Student: The target is a polymerase nucleotidyl transferase domain-containing protein: MKKDEIINCLQLDKQFLKEKFGVETIALFGSYAKGLENAESDVDFLVEFKEPSYSLLIGLYAYLENKLNSKIEIVRKGPHVSERFYNIIKNELIYV

The starting design is an 88-residue minibinder: GPEDDFEFNFAFVSSKGERVVVLFRKSPEGKIVVETYPELLSDREKRIIQEYGDRAQAANAVKDPKERRETQEDIAIALKNELRRINQ

Modelled complex:
Amino acid sequence: MKKDEIINCLQLDKQFLKEKFGVETIALFGSYAKGLENAESDVDFLVEFKEPSYSLLIGLYAYLENKLNSKIEIVRKGPHVSERFYNIIKNELIYV
Amino acid sequence: GPEDDFEFNFAFVSSKGERVVVLFRKSPEGKIVVETYPELLSDREKRIIQEYGDRAQAANAVKDPKERRETQEDIAIALKNELRRINQ
């Protein structure tokens, strides 16, 4: 899938993601966001949860992996994410 | 404090063929905790995870909170890369 297909697919699911997994915001970053992906690339997401829990995070991995038929990486948005990491990705974020 | 908080998660496909989510985090008490979901791992994978957890625990001795978090982040990224490398 290309980044536009991923974004469109998840825009259709946005209310479901909110209701099922508590997703407040979801943004694509990394190689897919930059159009530099290859067959081995993960689809990388920055996700803000309304009420964070590890069970919701694990469930979201399974859902997105199935939906996108791709390897998934999720960064849970929060104060634990280093400034260094945010500085790397901030200019490539594509919000759903 | 907030700059000393630490969490890193990732997924990999284990030698047993299962996608495993790894949660690499600092407890409220400051202890490094590494959990896997599910726990379908080889003995080799378990030893590697333990080794990287021990390295991150030792990094609690780094005095500067920003440097400490970044060191622990680097250790968790290295664990991800190692687990993926050995399962190619």

How does it sit?

Tutor: All structures and binding outcomes here are computed predictions, not measurements. The binder's first two strands lie against target Y54, L57, I58 and Y61, with salt bridges to target E65 and R76. Its second helix meets the target's P79 to S82 loop and nearby R84. Both chains have an E73 and an R84, so watch whose is whose.

Student: Binder E73, in the second helix, hydrogen-bonds to target S82 and forms a salt bridge with target R84. Does E73M hurt binding?

Tutor: Yes, predicted binding suffers badly. Methionine finds no lasting contact, and binder R69 and E70 lose hydrogen bonds too. The carboxylate probably anchors this stretch of helix.

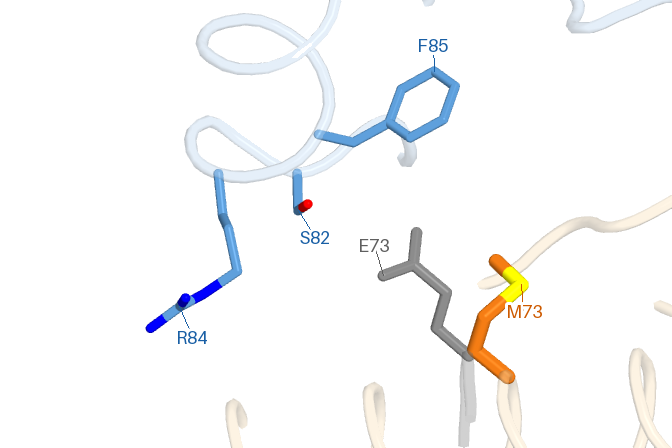
Binder E73M beside target S82, R84 and F85, with the old side chain gray, the new one orange and target residues blue. Each close-up shows one of several predicted models, with close polar atoms joined by dashes; the text follows the consensus of the predictions, so the two can differ.

Student: In the same helix, R69 hydrogen-bonds to target P79's backbone and rests against H80 and S82. Is the R69Q variant stronger or weaker than the start?

Tutor: Neither, it is predicted to be about on par, so the start remains the incumbent, our best so far. Glutamine bonds to the backbone of target P79 and H80, suggesting that a neutral donor can serve here.

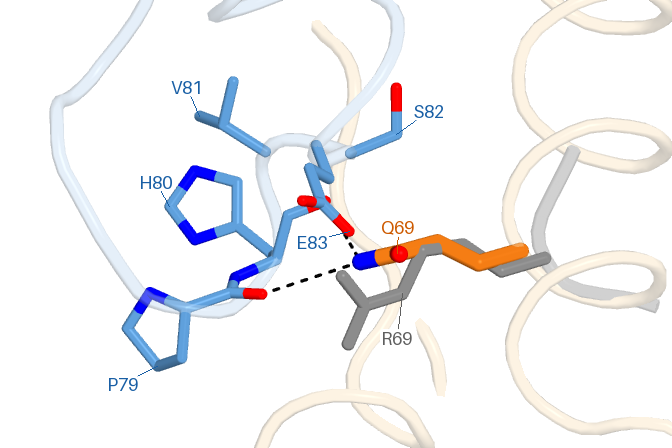
Binder R69Q beside target P79, H80 and S82.

Student: Binder Q72, also in that helix, has no stable target contact. Is Q72L deleterious?

Tutor: No, it is neutral in the model and isn't kept. Leucine doesn't engage the target either, which likely explains it.

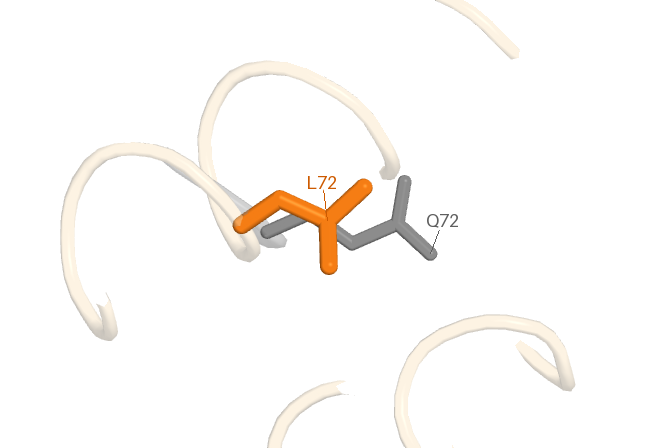
Binder Q72L, with no target residue near enough to draw.

Student: Back to binder R69 and its hold on the target's loop: is the R69P variant going to bind worse?

Tutor: Yes, far worse, by prediction. Proline makes no steady contact, and binder E70 lets go of target R84. Proline cannot donate a hydrogen bond and may also distort the helix.

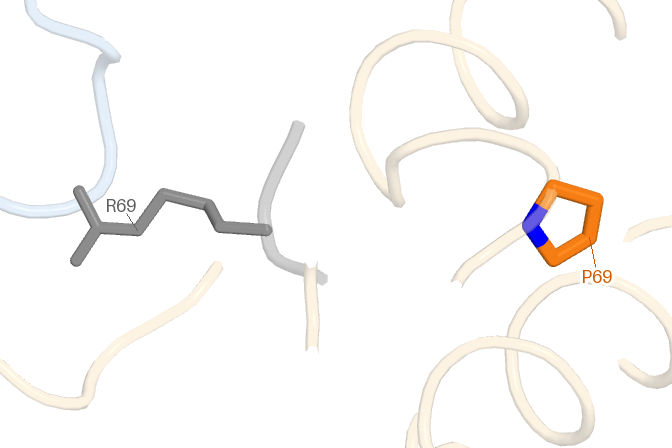
Binder R69P, with the old binder overlaid on the new pose and no target residue near enough to draw.

Student: D5, in a binder loop, leans on target H80. How's binding affected by D5L?

Tutor: Positively, the prediction says, and this variant becomes the incumbent. Leucine covers target P79 as well as H80, although binder R69 stops resting on H80. A nonpolar side chain plausibly suits those rings better.

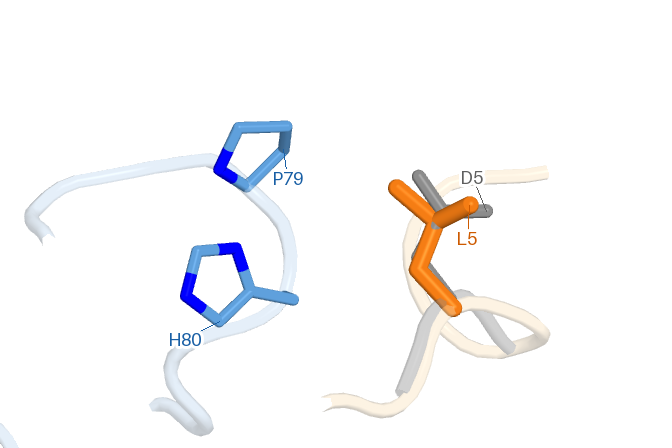
Binder D5L beside target P79 and H80.

Student: First-strand N9 touches target L57 and Y61, hydrogen-bonding to Y61 and the I74 backbone. The binder's terminal Q88 has no regular partner. Does N9L with Q88D hurt binding?

Tutor: Yes, it hurts modelled binding greatly. L9 retains only target L57, while D88 gains a salt bridge to target K71. Losing asparagine's hydrogen bonds is the likelier cause, but the substitutions aren't separated.

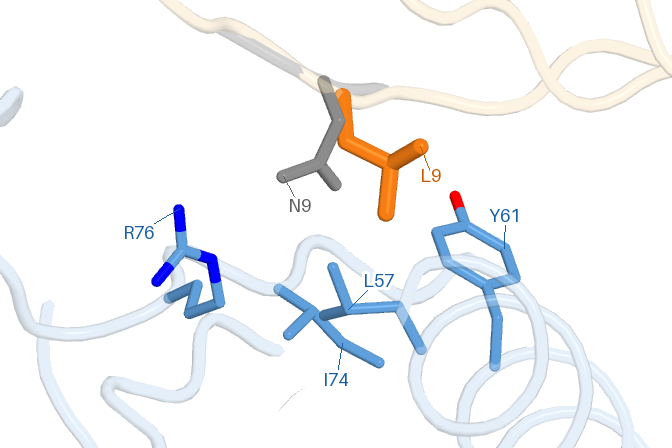
Binder N9L beside target L57, Y61, I74 and R76.

Student: Second-strand R19 pairs with target E65, and binder E70 lies against target R84, bonding to it through its own backbone. Is the variant with R19V and E70F stronger or weaker than the incumbent?

Tutor: Much weaker, as computed. No reliable pose emerges, so the new contacts are unknown. Valine cannot keep the salt bridge, but either substitution could be responsible.

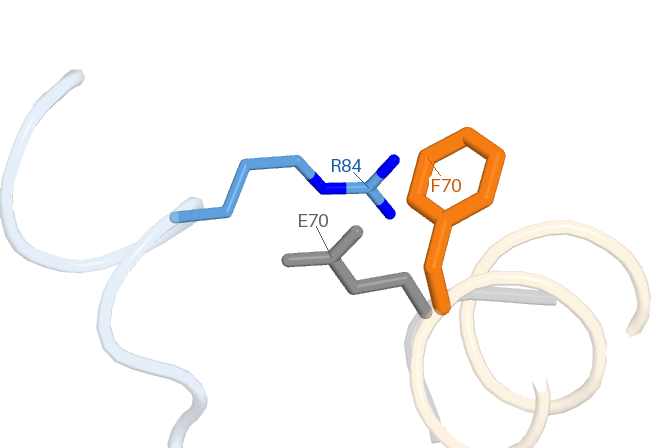
Binder E70F beside target R84, with the variant overlaid on the earlier design's pose.

Student: Binder N9 bonds to target Y61 and I74, and second-helix D74 forms a salt bridge with target R84. Is N9F with D74Q deleterious?

Tutor: Yes, it is predicted to be severely deleterious, and the binder's placement is again uncertain. Phenylalanine lacks asparagine's polar group and glutamine lacks aspartate's charge, so either loss, or both, might matter.

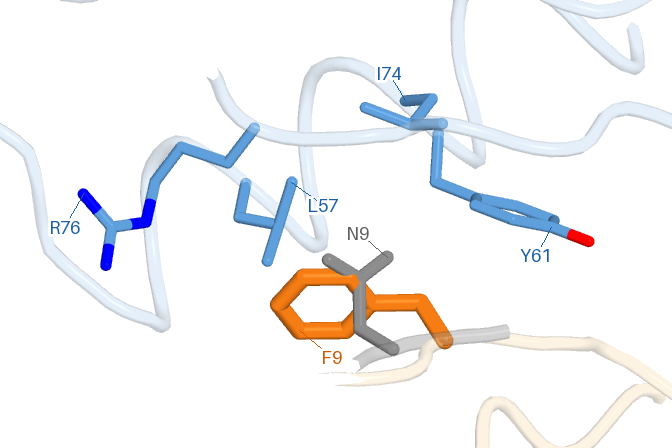
Binder N9F beside target L57, Y61, I74 and R76.

Student: A11, on the binder's first strand, sits against target Y61. Is the A11L variant going to bind worse?

Tutor: Yes, it is expected to bind worse. Leucine still touches Y61, but binder E7 loses the hydrogen bond it makes to target Y54 in the incumbent. The extra bulk may nudge the strand out of place.

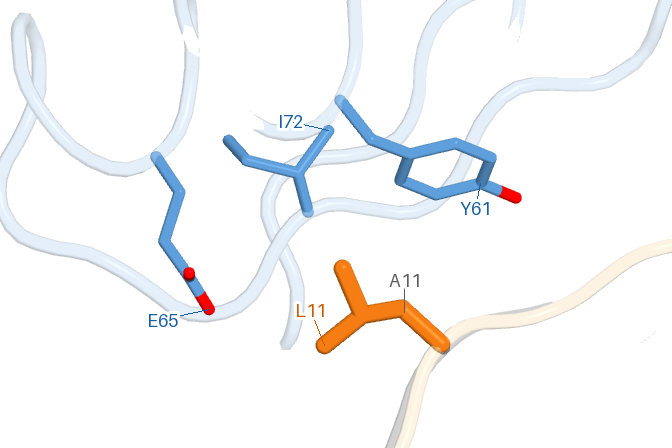
Binder A11L beside target Y61, E65 and I72.

Student: Binder E73 still holds target S82 and R84. How's binding affected by E73H?

Tutor: Negatively, in the model. Histidine keeps neither partner, and binder D74's salt bridge and E70's hydrogen bond to target R84 also disappear. As with methionine, removing the acid seems to loosen its neighbours.

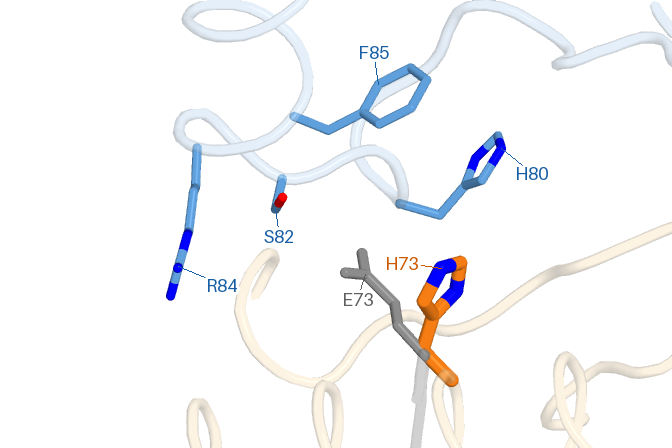
Binder E73H beside target H80, S82, R84 and F85.

Student: First-strand E7 pairs with target R76, bonds to Y54 and touches H80. Binder R84, in the second helix, bridges to target D42 and E73. Does E7Y with R84E hurt binding?

Tutor: Yes, predicted binding falls. Y7 only grazes target H80, binder E84 puts a negative charge near target D42, and binder L5 loses its packing. Binder K80 picks up target D42, apparently without compensating. Both substitutions remove salt bridges, so neither can be singled out.

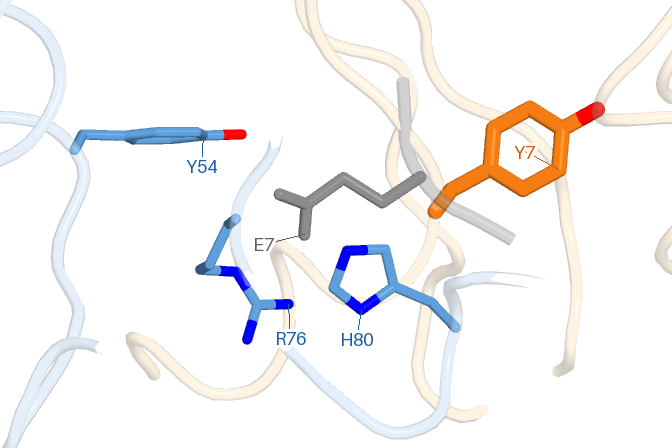
Binder E7Y beside target Y54, R76 and H80.

Student: Binder E73 grips target S82 and R84, while K80, further along the binder's helix, pairs with target E73. Is the variant with E73Y and K80H stronger or weaker than the incumbent?

Tutor: Weaker, by prediction. The tyrosine merely rests on target S82, and the histidine hydrogen-bonds to target E73. Each gives up a salt bridge, which probably outweighs the hydrogen bonds gained, though their shares are unknown.

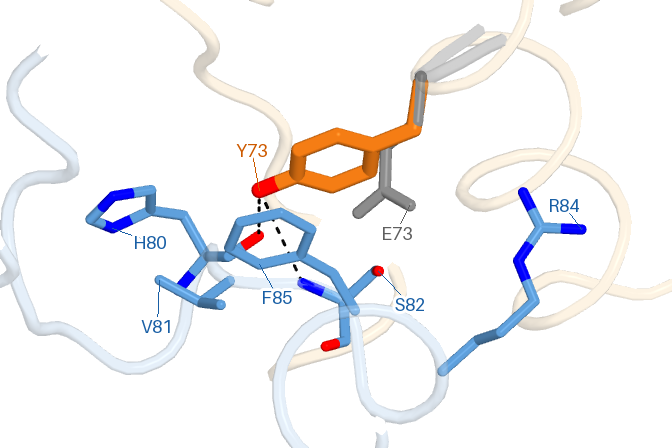
Binder E73Y beside target H80, S82 and R84.

Student: Given that binder E7 reaches target Y54, R76 and H80, is E7D deleterious?

Tutor: Yes, it is computed to be deleterious. Aspartate keeps the same partners, so the contacts don't explain it. Perhaps the shorter side chain reaches them with poorer geometry.

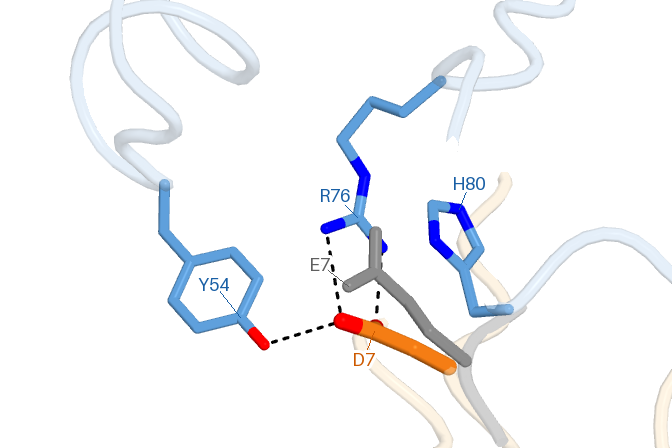
Binder E7D beside target Y54, R76 and H80.

Student: First-strand V13 has no lasting target contact, and binder R69 now bonds to the backbone of target P79 and H80 and touches S82. Is the variant with V13T and R69K going to bind worse?

Tutor: No, it is predicted to bind better, and both substitutions join D5L in the incumbent. Lysine keeps those contacts and also lies against H80, while T13 stays out of contact. Lysine may fit the loop more snugly, but no variant isolates its effect.

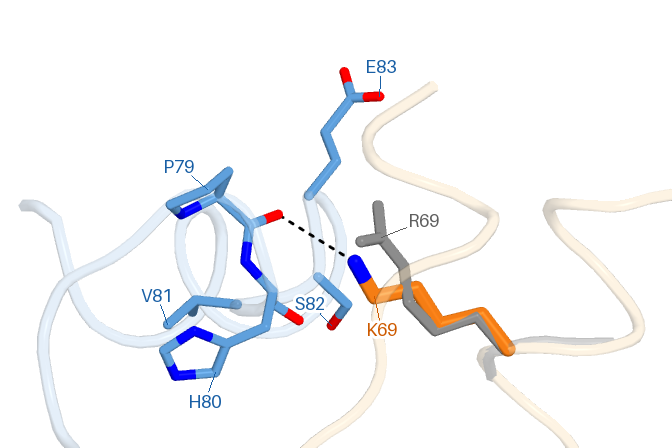
Binder R69K beside target P79, H80 and S82.

Student: Y37, in a binder loop, touches target I58. How's binding affected by Y37Q?

Tutor: Positively, as modelled, so the incumbent takes it on. Glutamine touches both Y54 and I58 on the target, and binder V21 gains packing and a backbone hydrogen bond with Y54. Binder R25 leaves Y54, and K69 loses its bond to target P79. The slimmer side chain may let the sheet settle against the target's helix.

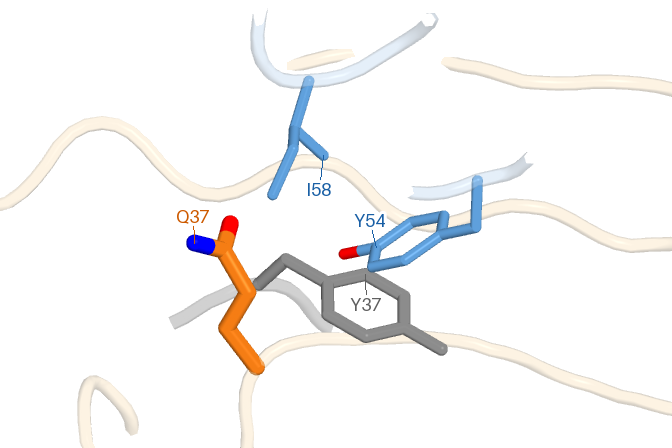
Binder Y37Q beside target Y54 and I58.

Student: R44, in the binder's first helix, has no steady partner on the target. Does R44E hurt binding?

Tutor: No, predicted binding is essentially unchanged, and the incumbent stays. Glutamate finds no partner either, so the charge here seems to matter little.

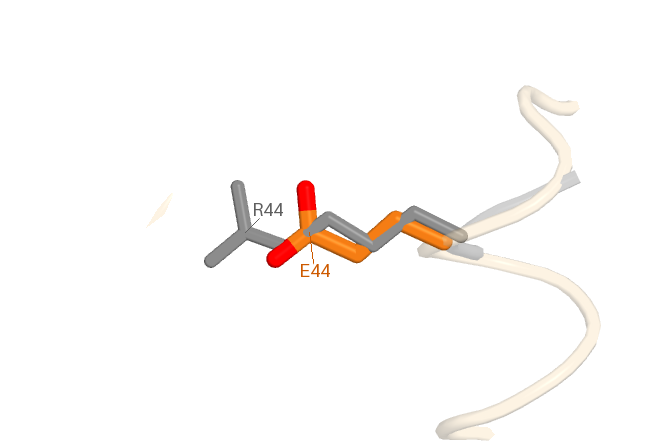
Binder R44E, with no target residue near enough to draw.

Student: Which design comes out best overall?

Tutor: The one carrying D5L, V13T, Y37Q and R69K. It is predicted to bind far better than the start, with a confidently modelled interface: GPEDLFEFNFAFTSSKGERVVVLFRKSPEGKIVVETQPELLSDREKRIIQEYGDRAQAANAVKDPKERKETQEDIAIALKNELRRINQ

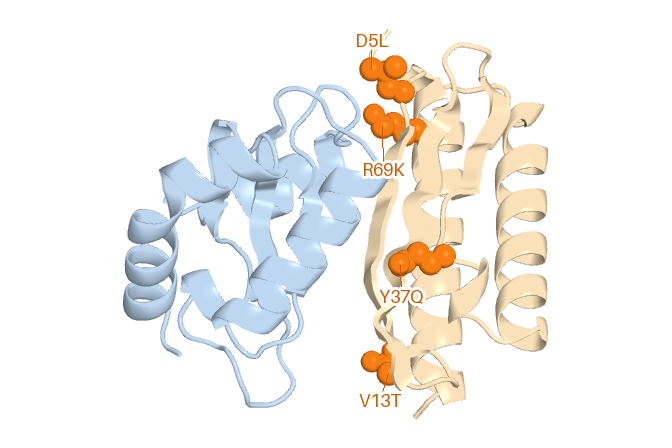
The whole final complex, with the target pale blue, the binder pale orange and the side chains changed by D5L, V13T, Y37Q and R69K as orange spheres.

Student: So what does this target want from a binder?

Tutor: The predictions favor a close fit against the target's helical patch of Y54, L57, I58 and Y61. The binder supplies nonpolar V21 and L23, small A11, hydrogen-bonding N9, and glutamine rather than tyrosine at 37. At the target's P79 to S82 loop, they favor leucine at binder position 5 and a flexible hydrogen-bond donor at 69, lysine in the best design.

Around these, they favor complementary charges. Binder E73, supported by D74, faces target R84, and binder E7 faces target R76, where glutamate fares better than aspartate. Binder R19, K80 and R84 meet the target's acids, though their evidence comes only from paired substitutions.

They argue against proline at binder position 69, extra bulk at 11 and replacing the glutamate at 73, and less certainly against hydrophobic residues at 9 or an acid facing target D42.